User: Which surface does this nanobody cover on its target, the DUF2470 domain-containing protein from an Actinomycetes bacterium?

Target: MSFDPEIVAGVCGYMNSNQAENNVFMVQWLGERREATSATMIGFDETGVDFSARVGDEETVVRLPWTHEISTRDEVREQLFVLLDRAMQVYEP

Starting nanobody: QVQLVESGGGSVQAGGSLRLSCAASGTTSDILAFGWFRQAPGKEREGVAALDKLQSKTYYADSVKGRFTVSLDNAKNTVYLQMNSLKPEDTALYYCAATNNVVLRPLAVSSYSYWGQGTQVTVSA

Here is the predicted structure of the unmutated complex.
């Protein structure tokens, strides 16, 4: 089943307004765009999440996969924590 | 969005113990880390202890290792700082802090977005 569009809009809105630094971090370290200066969550589905990342003067879409197919809002939240944890594991200070 | 209220401060003689509490309210489900900071008169605010919920790790300043313990009661959204073997140099205003962001430097002030108003700890010789 696809997600309710209101759920997608709500989660993207929250992430973009309140966790923008986390968006950028995931794109930089999991999406291999270390030069990215911003990242907007533009949507997600049962298999992954999409960000629009700014690198220099360009925007590019970065897809990050979930670890498995998901169907609920709680699972999206859990998978975002998984992505953040994975980004922390690959991050080089 | 997140409010933090510290309690448990007070006066104690050197060698004594205190337990600080920090009650978190508001949108607390997204908090990724808590930190305890302190500021003595004339000094910069410094990190004392931190608890990274995302990685399930704790961090301590060298000056407090072995004496202080940070812990979290997730059901109560309350983080604690158990302070044992207190010394006069531990005298300070103690702050609780929290963030929704991943924490790369757990004891740095810049890592945290939400702050309490502080609770005073005074350790007499």
């Amino acid at each position: 089943m696809s997600f309710d569009p209101e759920i997608v809009a709500g989660v993207c809105g929250y992430m973009n307004s309140n966790q923008a630094e986390n968006n950028v971090f995931m794109v930089q370290w999991l999406g291999e765009r270390r030069e990215a200066t911003s990242a907007t969550m533009i949507g997600f589905d049962e298999t992954g999440v999409d960000f629009s990342a700014r690198v220099g003067d360009e925007e590019t879409v970065v897809r990050l996969p979930w670890t498995h197919e998901i169907s609920t809002r709680d699972e999206v939240r859990e998978q975002l924590f998984v992505l953040l944890d994975r980004a922390m594991q690959v991050y080089e200070p | 969005q997140v409010q933090l209220v510290e309690s448990g401060g007070g006066s104690v003689q050197a060698g004594g113990s205190l337990r600080l509490s920090c009650a978190a309210s508001g949108t607390t489900s997204d908090i990724l880390a808590f930190g305890w900071f302190r500021q003595a008169p004339g000094k910069e605010r410094e990190g004392v202890a931190a608890l990274d919920k995302l990685q399930s790790k704790t961090y301590y300043a060298d000056s407090v290792k072995g004496r202080f313990t940070v812990s979290l009661d997730n059901a109560k959204n309350t983080v604690y700082l158990q302070m044992n073997s207190l010394k006069p140099e531990d005298t300070a205003l103690y702050y609780c802090a929290a963030t929704n962001n991943v924490v790369l430097r757990p004891l740095a002030v810049s890592s945290y977005s939400y702050w309490g108003q502080g609770t005073q700890v005074t350790v007499s010789a």

Reply: It covers a largely helical face, where the target's Phe25, Phe81, Leu84, Met88 and Tyr91 offer hydrophobic surface and Tyr14, Glu21, Asn22 and Arg77 offer polar partners. Numbering is sequential along each chain. All structures and outcomes here are computed predictions, untested by experiment.

User: What does D30S/L54K do to the nanobody?

Reply: Binder Asp30 hydrogen-bonds to target Tyr14 and forms a salt bridge with Arg77, while Leu54 rests against target Leu84 and Asp85. The variant is predicted to bind far more weakly. No reliable complex emerges; losing the salt bridge or placing a charge beside hydrophobic residues could be responsible.

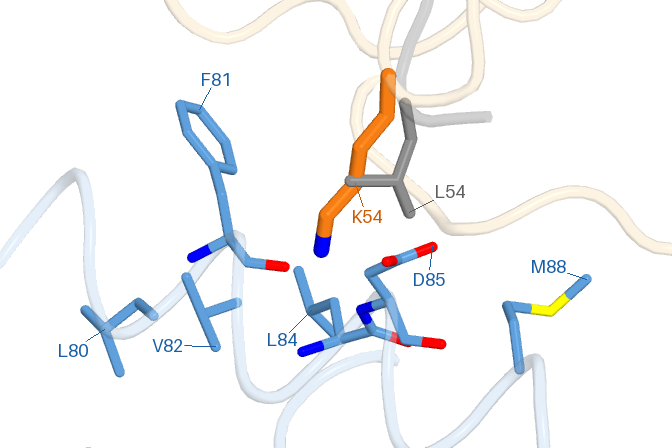
L54K is overlaid on the parent's pose near target Phe81, Leu84 and Asp85, with the old side chain gray, the new orange and target residues blue. Here and below, any dashes link polar atoms that lie close in one sampled model; some don't hold up in repeat predictions, and the text doesn't count them.

User: And L54V/N101V?

Reply: Leu54 touches target Leu84 and Asp85, and Asn101 hydrogen-bonds to target Glu21. Predicted affinity decreases sharply. The binding geometry is uncertain, but valine may lack the reach needed at 54.

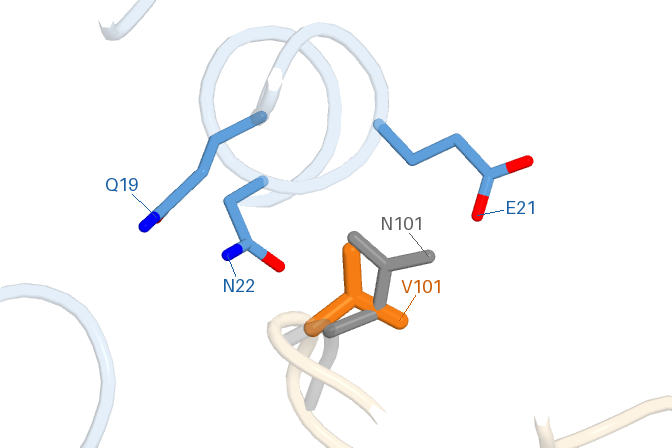
N101V is overlaid on the parent's pose near target Gln19, Glu21 and Asn22.

User: What about L32F/N101Y?

Reply: Leu32 lies against target Phe81, and Asn101 against target Glu21. This pair is predicted to weaken binding greatly. The nanobody has no convincing placement, perhaps because one or both rings crowd the interface.

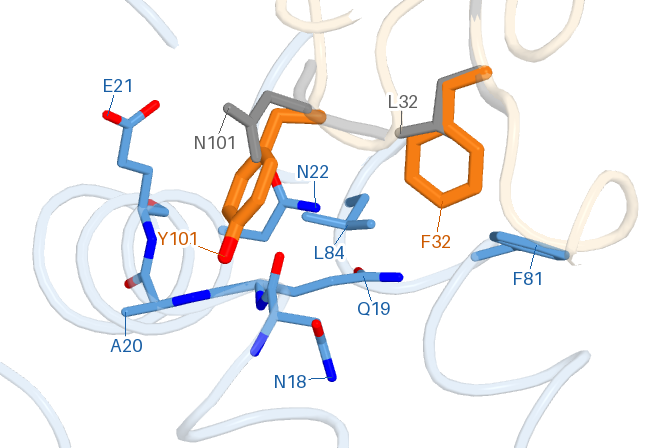
L32F/N101Y is overlaid on the parent's pose near target Glu21 and Phe81.

User: How does D30Y/N100H fare?

Reply: Asp30 engages target Tyr14 and Arg77, while Asn100's backbone hydrogen-bonds to target Asn22. Predicted affinity decreases steeply. Without a dependable structure, neither substitution can be singled out.

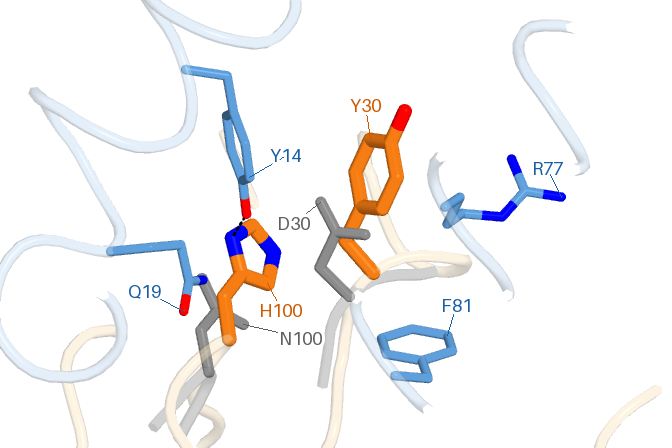
D30Y/N100H appears with target Tyr14, Gln19 and Arg77.

User: And V102M/L104I?

Reply: Both CDR3 residues touch target Phe25 and Met88; Val102 also reaches Leu84, and Leu104 reaches Tyr91. The variant is predicted to bind much more weakly. Its contacts are unresolved, but both replacements are hydrophobic, suggesting that shape matters here.

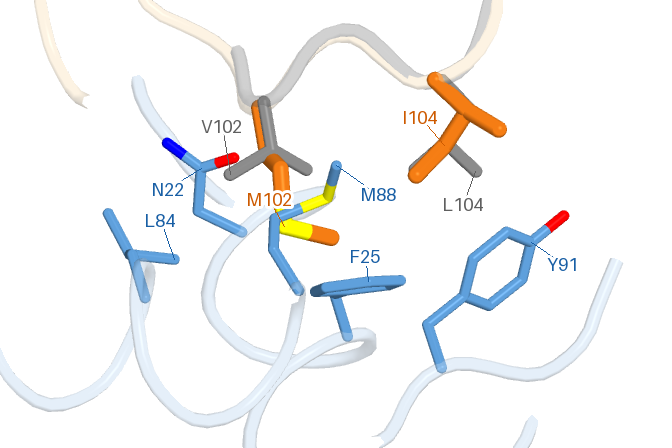
V102M/L104I is overlaid on the parent's pose near target Phe25, Met88 and Tyr91.

User: What happens with D30N/L104Y?

Reply: Asp30 pairs with target Arg77, and Leu104 sits among target Phe25, Met88 and Tyr91. Predicted affinity decreases greatly, with no trustworthy arrangement. The lost charge or the bulkier ring might contribute.

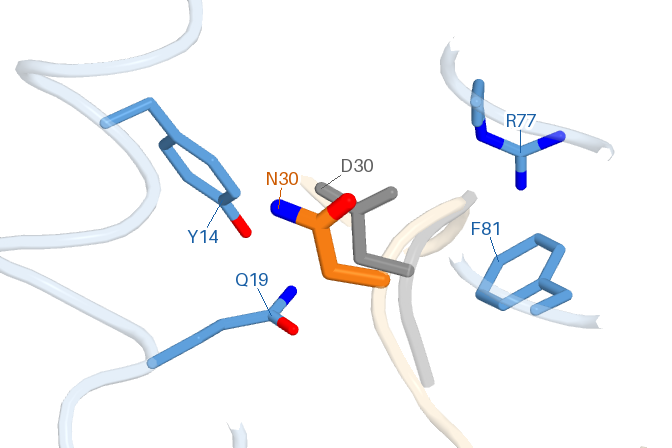
D30N is overlaid on the parent's pose near target Tyr14 and Arg77.

User: And V103A/L104F?

Reply: Val103 only grazes target Met88, whereas Leu104 occupies that same hydrophobic patch. These substitutions are predicted to weaken binding severely. The fit is uncertain, though the patch may accommodate leucine better than a ring.

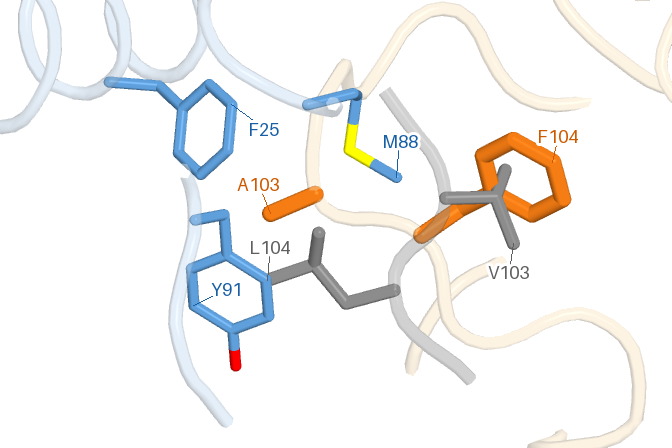
V103A/L104F is overlaid on the parent's pose near target Phe25, Met88 and Tyr91.

User: What about L32V/V102L?

Reply: Leu32 meets target Phe81, and Val102 contacts target Asn22, Phe25, Leu84 and Met88. The variant is predicted to bind far more weakly. No clear binding mode emerges; possibly a single carbon lost or added spoils the packing.

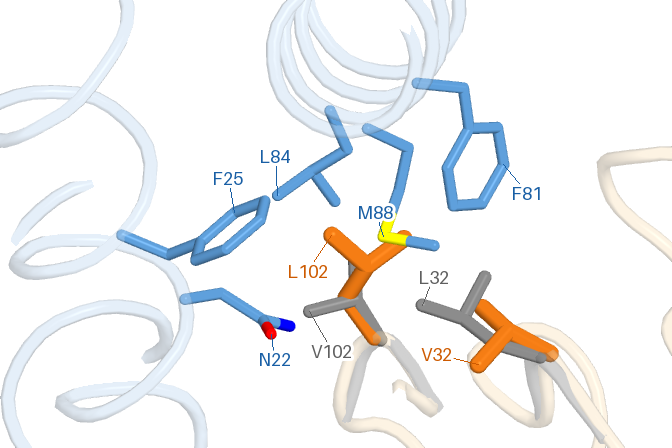
L32V/V102L is overlaid on the parent's pose near target Phe25, Phe81 and Leu84.

User: And Q55R/N100E?

Reply: Gln55, in CDR2, touches target Met88, and Asn100's backbone bonds to target Asn22. Predicted affinity increases greatly, and this variant becomes the parent. Both contacts persist, while Arg55 adds a salt bridge to target Glu92, and Glu100 hydrogen-bonds to target Tyr14 and touches Gln19. Nearby, Leu54 gains target Met88, though Ser29 loses its bond to target Arg77. The new polar partnerships probably help, but their contributions cannot be separated.

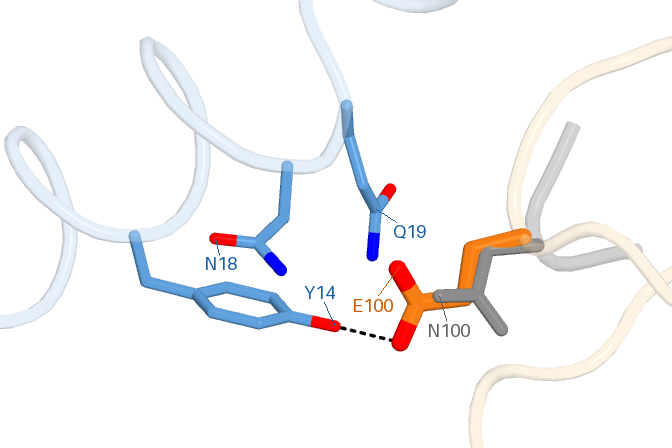
N100E appears with target Tyr14, Asn18 and Gln19.

User: How does S29Y/N101G fare?

Reply: Ser29, in CDR1, brushes target Arg77, and Asn101 now hydrogen-bonds to the target backbone at Asn18, Glu21 and Asn22. The pair is predicted to weaken binding greatly. No dependable complex is available to explain why.

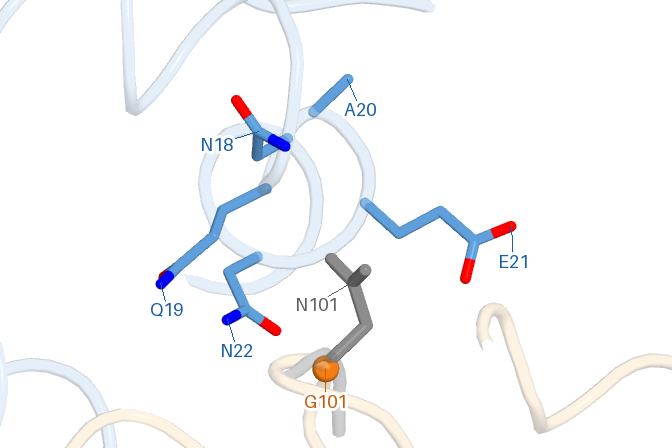
N101G appears with target Asn18, Glu21 and Asn22.

User: And S29Y/K53M?

Reply: Ser29 skims target Arg77, and Lys53 has no consistent partner. Predicted affinity is essentially unchanged, so the parent stays. Tyr29 leans on target Arg77 and Met53 grazes target Phe81, but Asn101 loses its bonds to the target backbone, perhaps cancelling any gain.

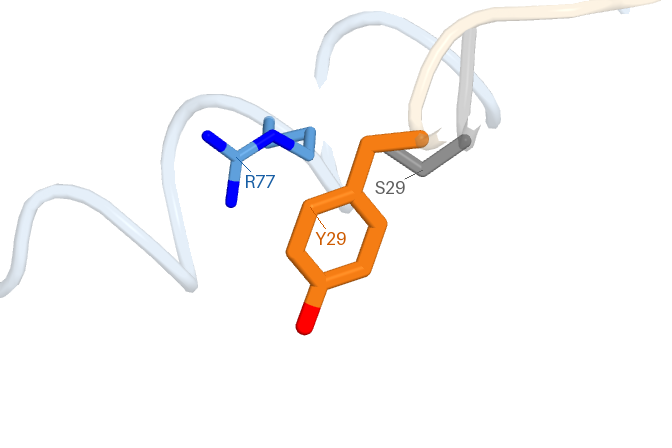
S29Y appears with target Arg77.

User: What does S29R/L32W do?

Reply: Ser29 lightly contacts target Arg77, and Leu32 rests on target Phe81. Predicted affinity decreases sharply. The placement is unreliable, but arginine could repel Arg77, and tryptophan may be too large.

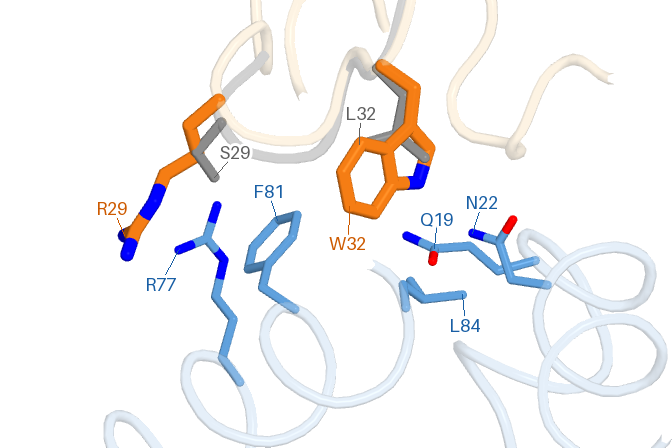
S29R/L32W appears with target Arg77, Phe81 and Leu84.

User: What about D52R/N101G?

Reply: Asp52 has no stable target contact, while Asn101 bonds to the backbone of target Asn18, Glu21 and Asn22. The variant is predicted to bind more tightly and becomes the parent. Arg52 lies against target Met88 and takes over the Glu92 salt bridge from Arg55, which now engages target Asp85. Lys53 gains target Phe81, while Gly101 scarcely reaches the target. Replacing a negative charge with a positive one near acidic residues plausibly outweighs the lost bonds.

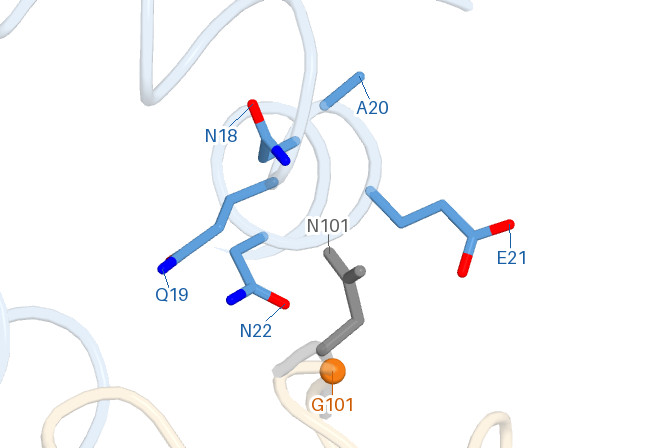
N101G appears with target Asn18, Gln19, Glu21 and Asn22.

User: And L54A/G101Q?

Reply: Leu54 now spans target Phe81, Leu84, Asp85 and Met88, while Gly101 brushes target Asn22. Predicted affinity decreases greatly. Ala54 only grazes Asp85, and its neighbours Lys53 and Arg55 lose contacts too. Gln101 bonds to target Asn18's backbone and CDR1 regains bonds to target Arg77, but these apparently cannot replace the lost packing.

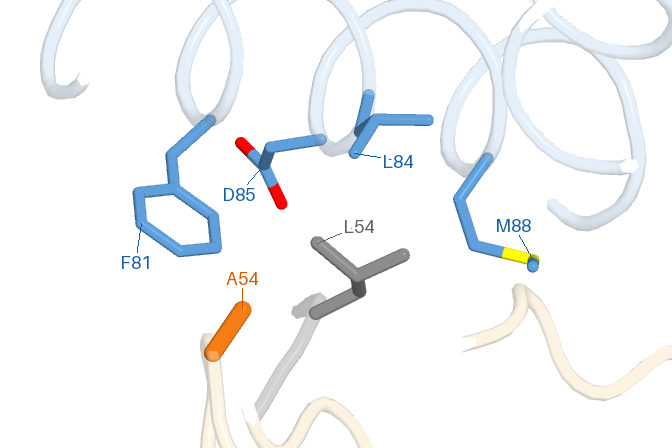
L54A appears with target Phe81, Leu84, Asp85 and Met88.

User: How does D30Y/V103L fare?

Reply: Asp30 hydrogen-bonds to target Tyr14, and Val103 hardly meets target Met88. Predicted affinity stays about level, and the parent is kept. Tyr30 lies against target Tyr14 and Arg77, while Leu103 has no lasting contact. New packing, along with a bond from Glu100 to target Gln19, may offset the lost hydrogen bond.

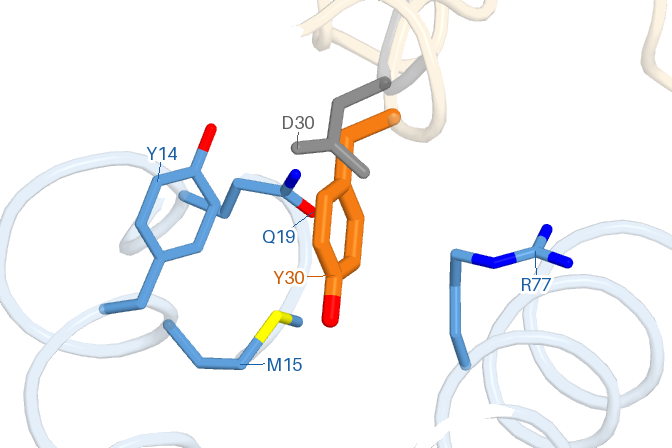
D30Y appears with target Tyr14 and Arg77.

User: And K53M/E100M?

Reply: Lys53 touches target Phe81, and Glu100's backbone bonds to target Asn22. The pair is predicted to strengthen binding and is carried forward. The methionines keep those same contacts, so contacts alone do not explain the gain. Uncharged side chains may be less costly to shield from water.

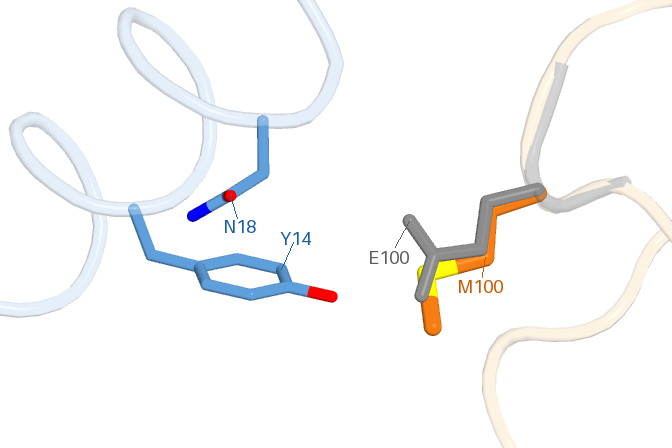
E100M appears with target Tyr14 and Asn18.

User: What happens with D30N/R55G?

Reply: Asp30 touches and hydrogen-bonds to target Tyr14. Arg55 now lies along target Asp85, Met88 and Gln89, with a salt bridge to Asp85 and a hydrogen bond to Gln89. The variant is predicted to bind much more weakly. Asn30 keeps only the hydrogen bond, and Gly55 only a backbone bond to Asp85. Losing arginine's interactions is a likely cause, though it is not isolated.

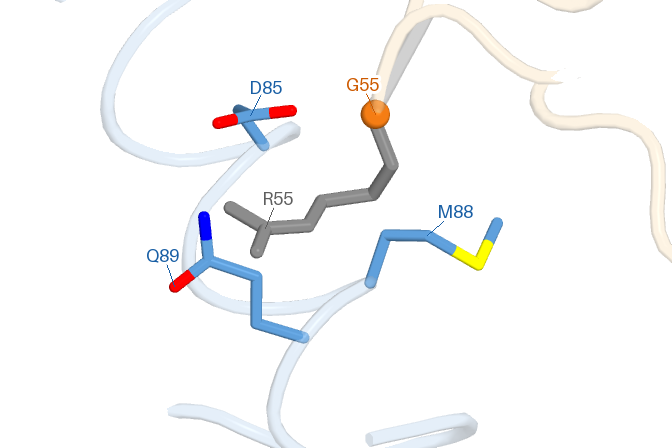
R55G appears with target Asp85, Met88 and Gln89.

User: And R55F/G101A?

Reply: Arg55 holds target Asp85, Met88 and Gln89, while Gly101 just reaches target Asn22. Predicted affinity decreases steeply. No credible complex results, possibly because phenylalanine cannot supply arginine's polar bonds.

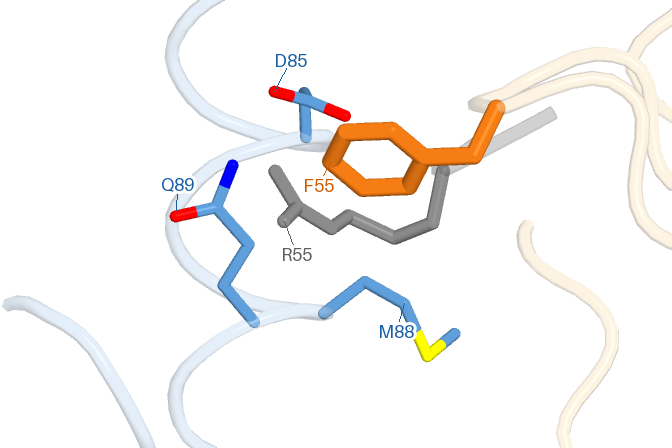
R55F appears with target Asp85, Met88 and Gln89.

User: What about R55T/K57R?

Reply: Arg55 forms a salt bridge with target Asp85, and Lys57 with target Glu92. These substitutions are predicted to weaken binding greatly. The new contacts are uncertain, but position 57 keeps its charge, making the short, neutral threonine the likelier cause.

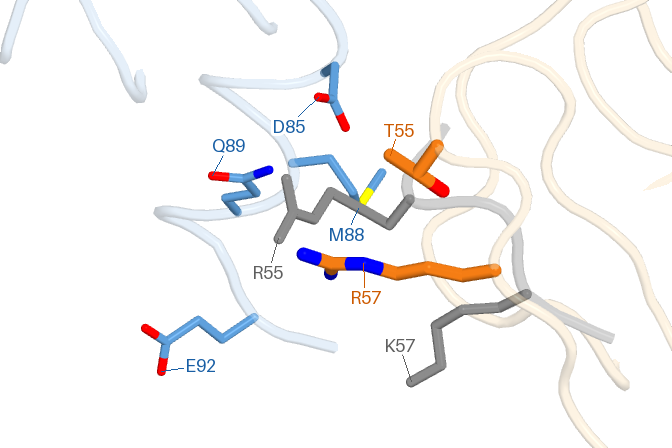
R55T/K57R appears with target Asp85, Gln89 and Glu92.

User: Which design is best overall?

Reply: The variant carrying D52R/K53M/Q55R/N100M/N101G, which has a confidently modelled interface and is predicted to bind far more tightly than the start.

Its sequence: QVQLVESGGGSVQAGGSLRLSCAASGTTSDILAFGWFRQAPGKEREGVAALRMLRSKTYYADSVKGRFTVSLDNAKNTVYLQMNSLKPEDTALYYCAATMGVVLRPLAVSSYSYWGQGTQVTVSA

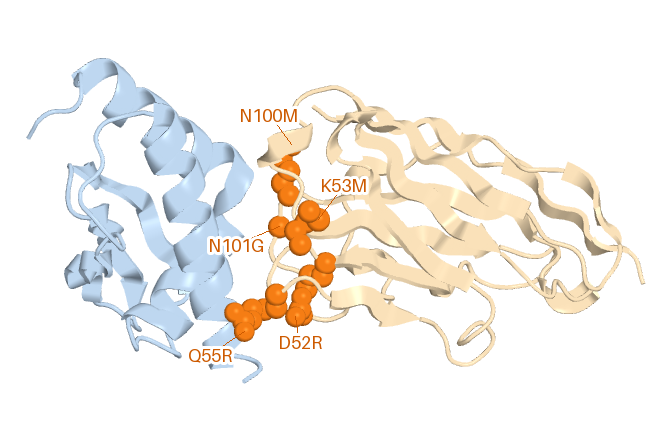
The final complex shows the target in pale blue, the binder in pale orange and the substituted side chains as orange spheres.

User: What does this target want from a binder?

Reply: The predictions favor a CDR2 combining hydrophobic packing with positive charge. Binder Met53 and Leu54 cover target Phe81, with Leu54 extending to Leu84 and Met88. Around them, binder Arg52 and Lys57 pair with target Glu92, and Arg55 with target Asp85 and Gln89.

Elsewhere, they favor keeping the binder's aliphatic Leu32 against target Phe81, and Val102 and Leu104 against target Phe25. Binder positions 100 and 102 reach target Asn22 through their backbones, while position 30 can meet target Tyr14 with aspartate or, in one setting, tyrosine.

They disfavor shortening or charging Leu54, replacing Arg55 with glycine, threonine or phenylalanine, and reshaping Leu32, Val102 or Leu104, even conservatively. Because every variant pairs two substitutions, each single-position preference remains an inference.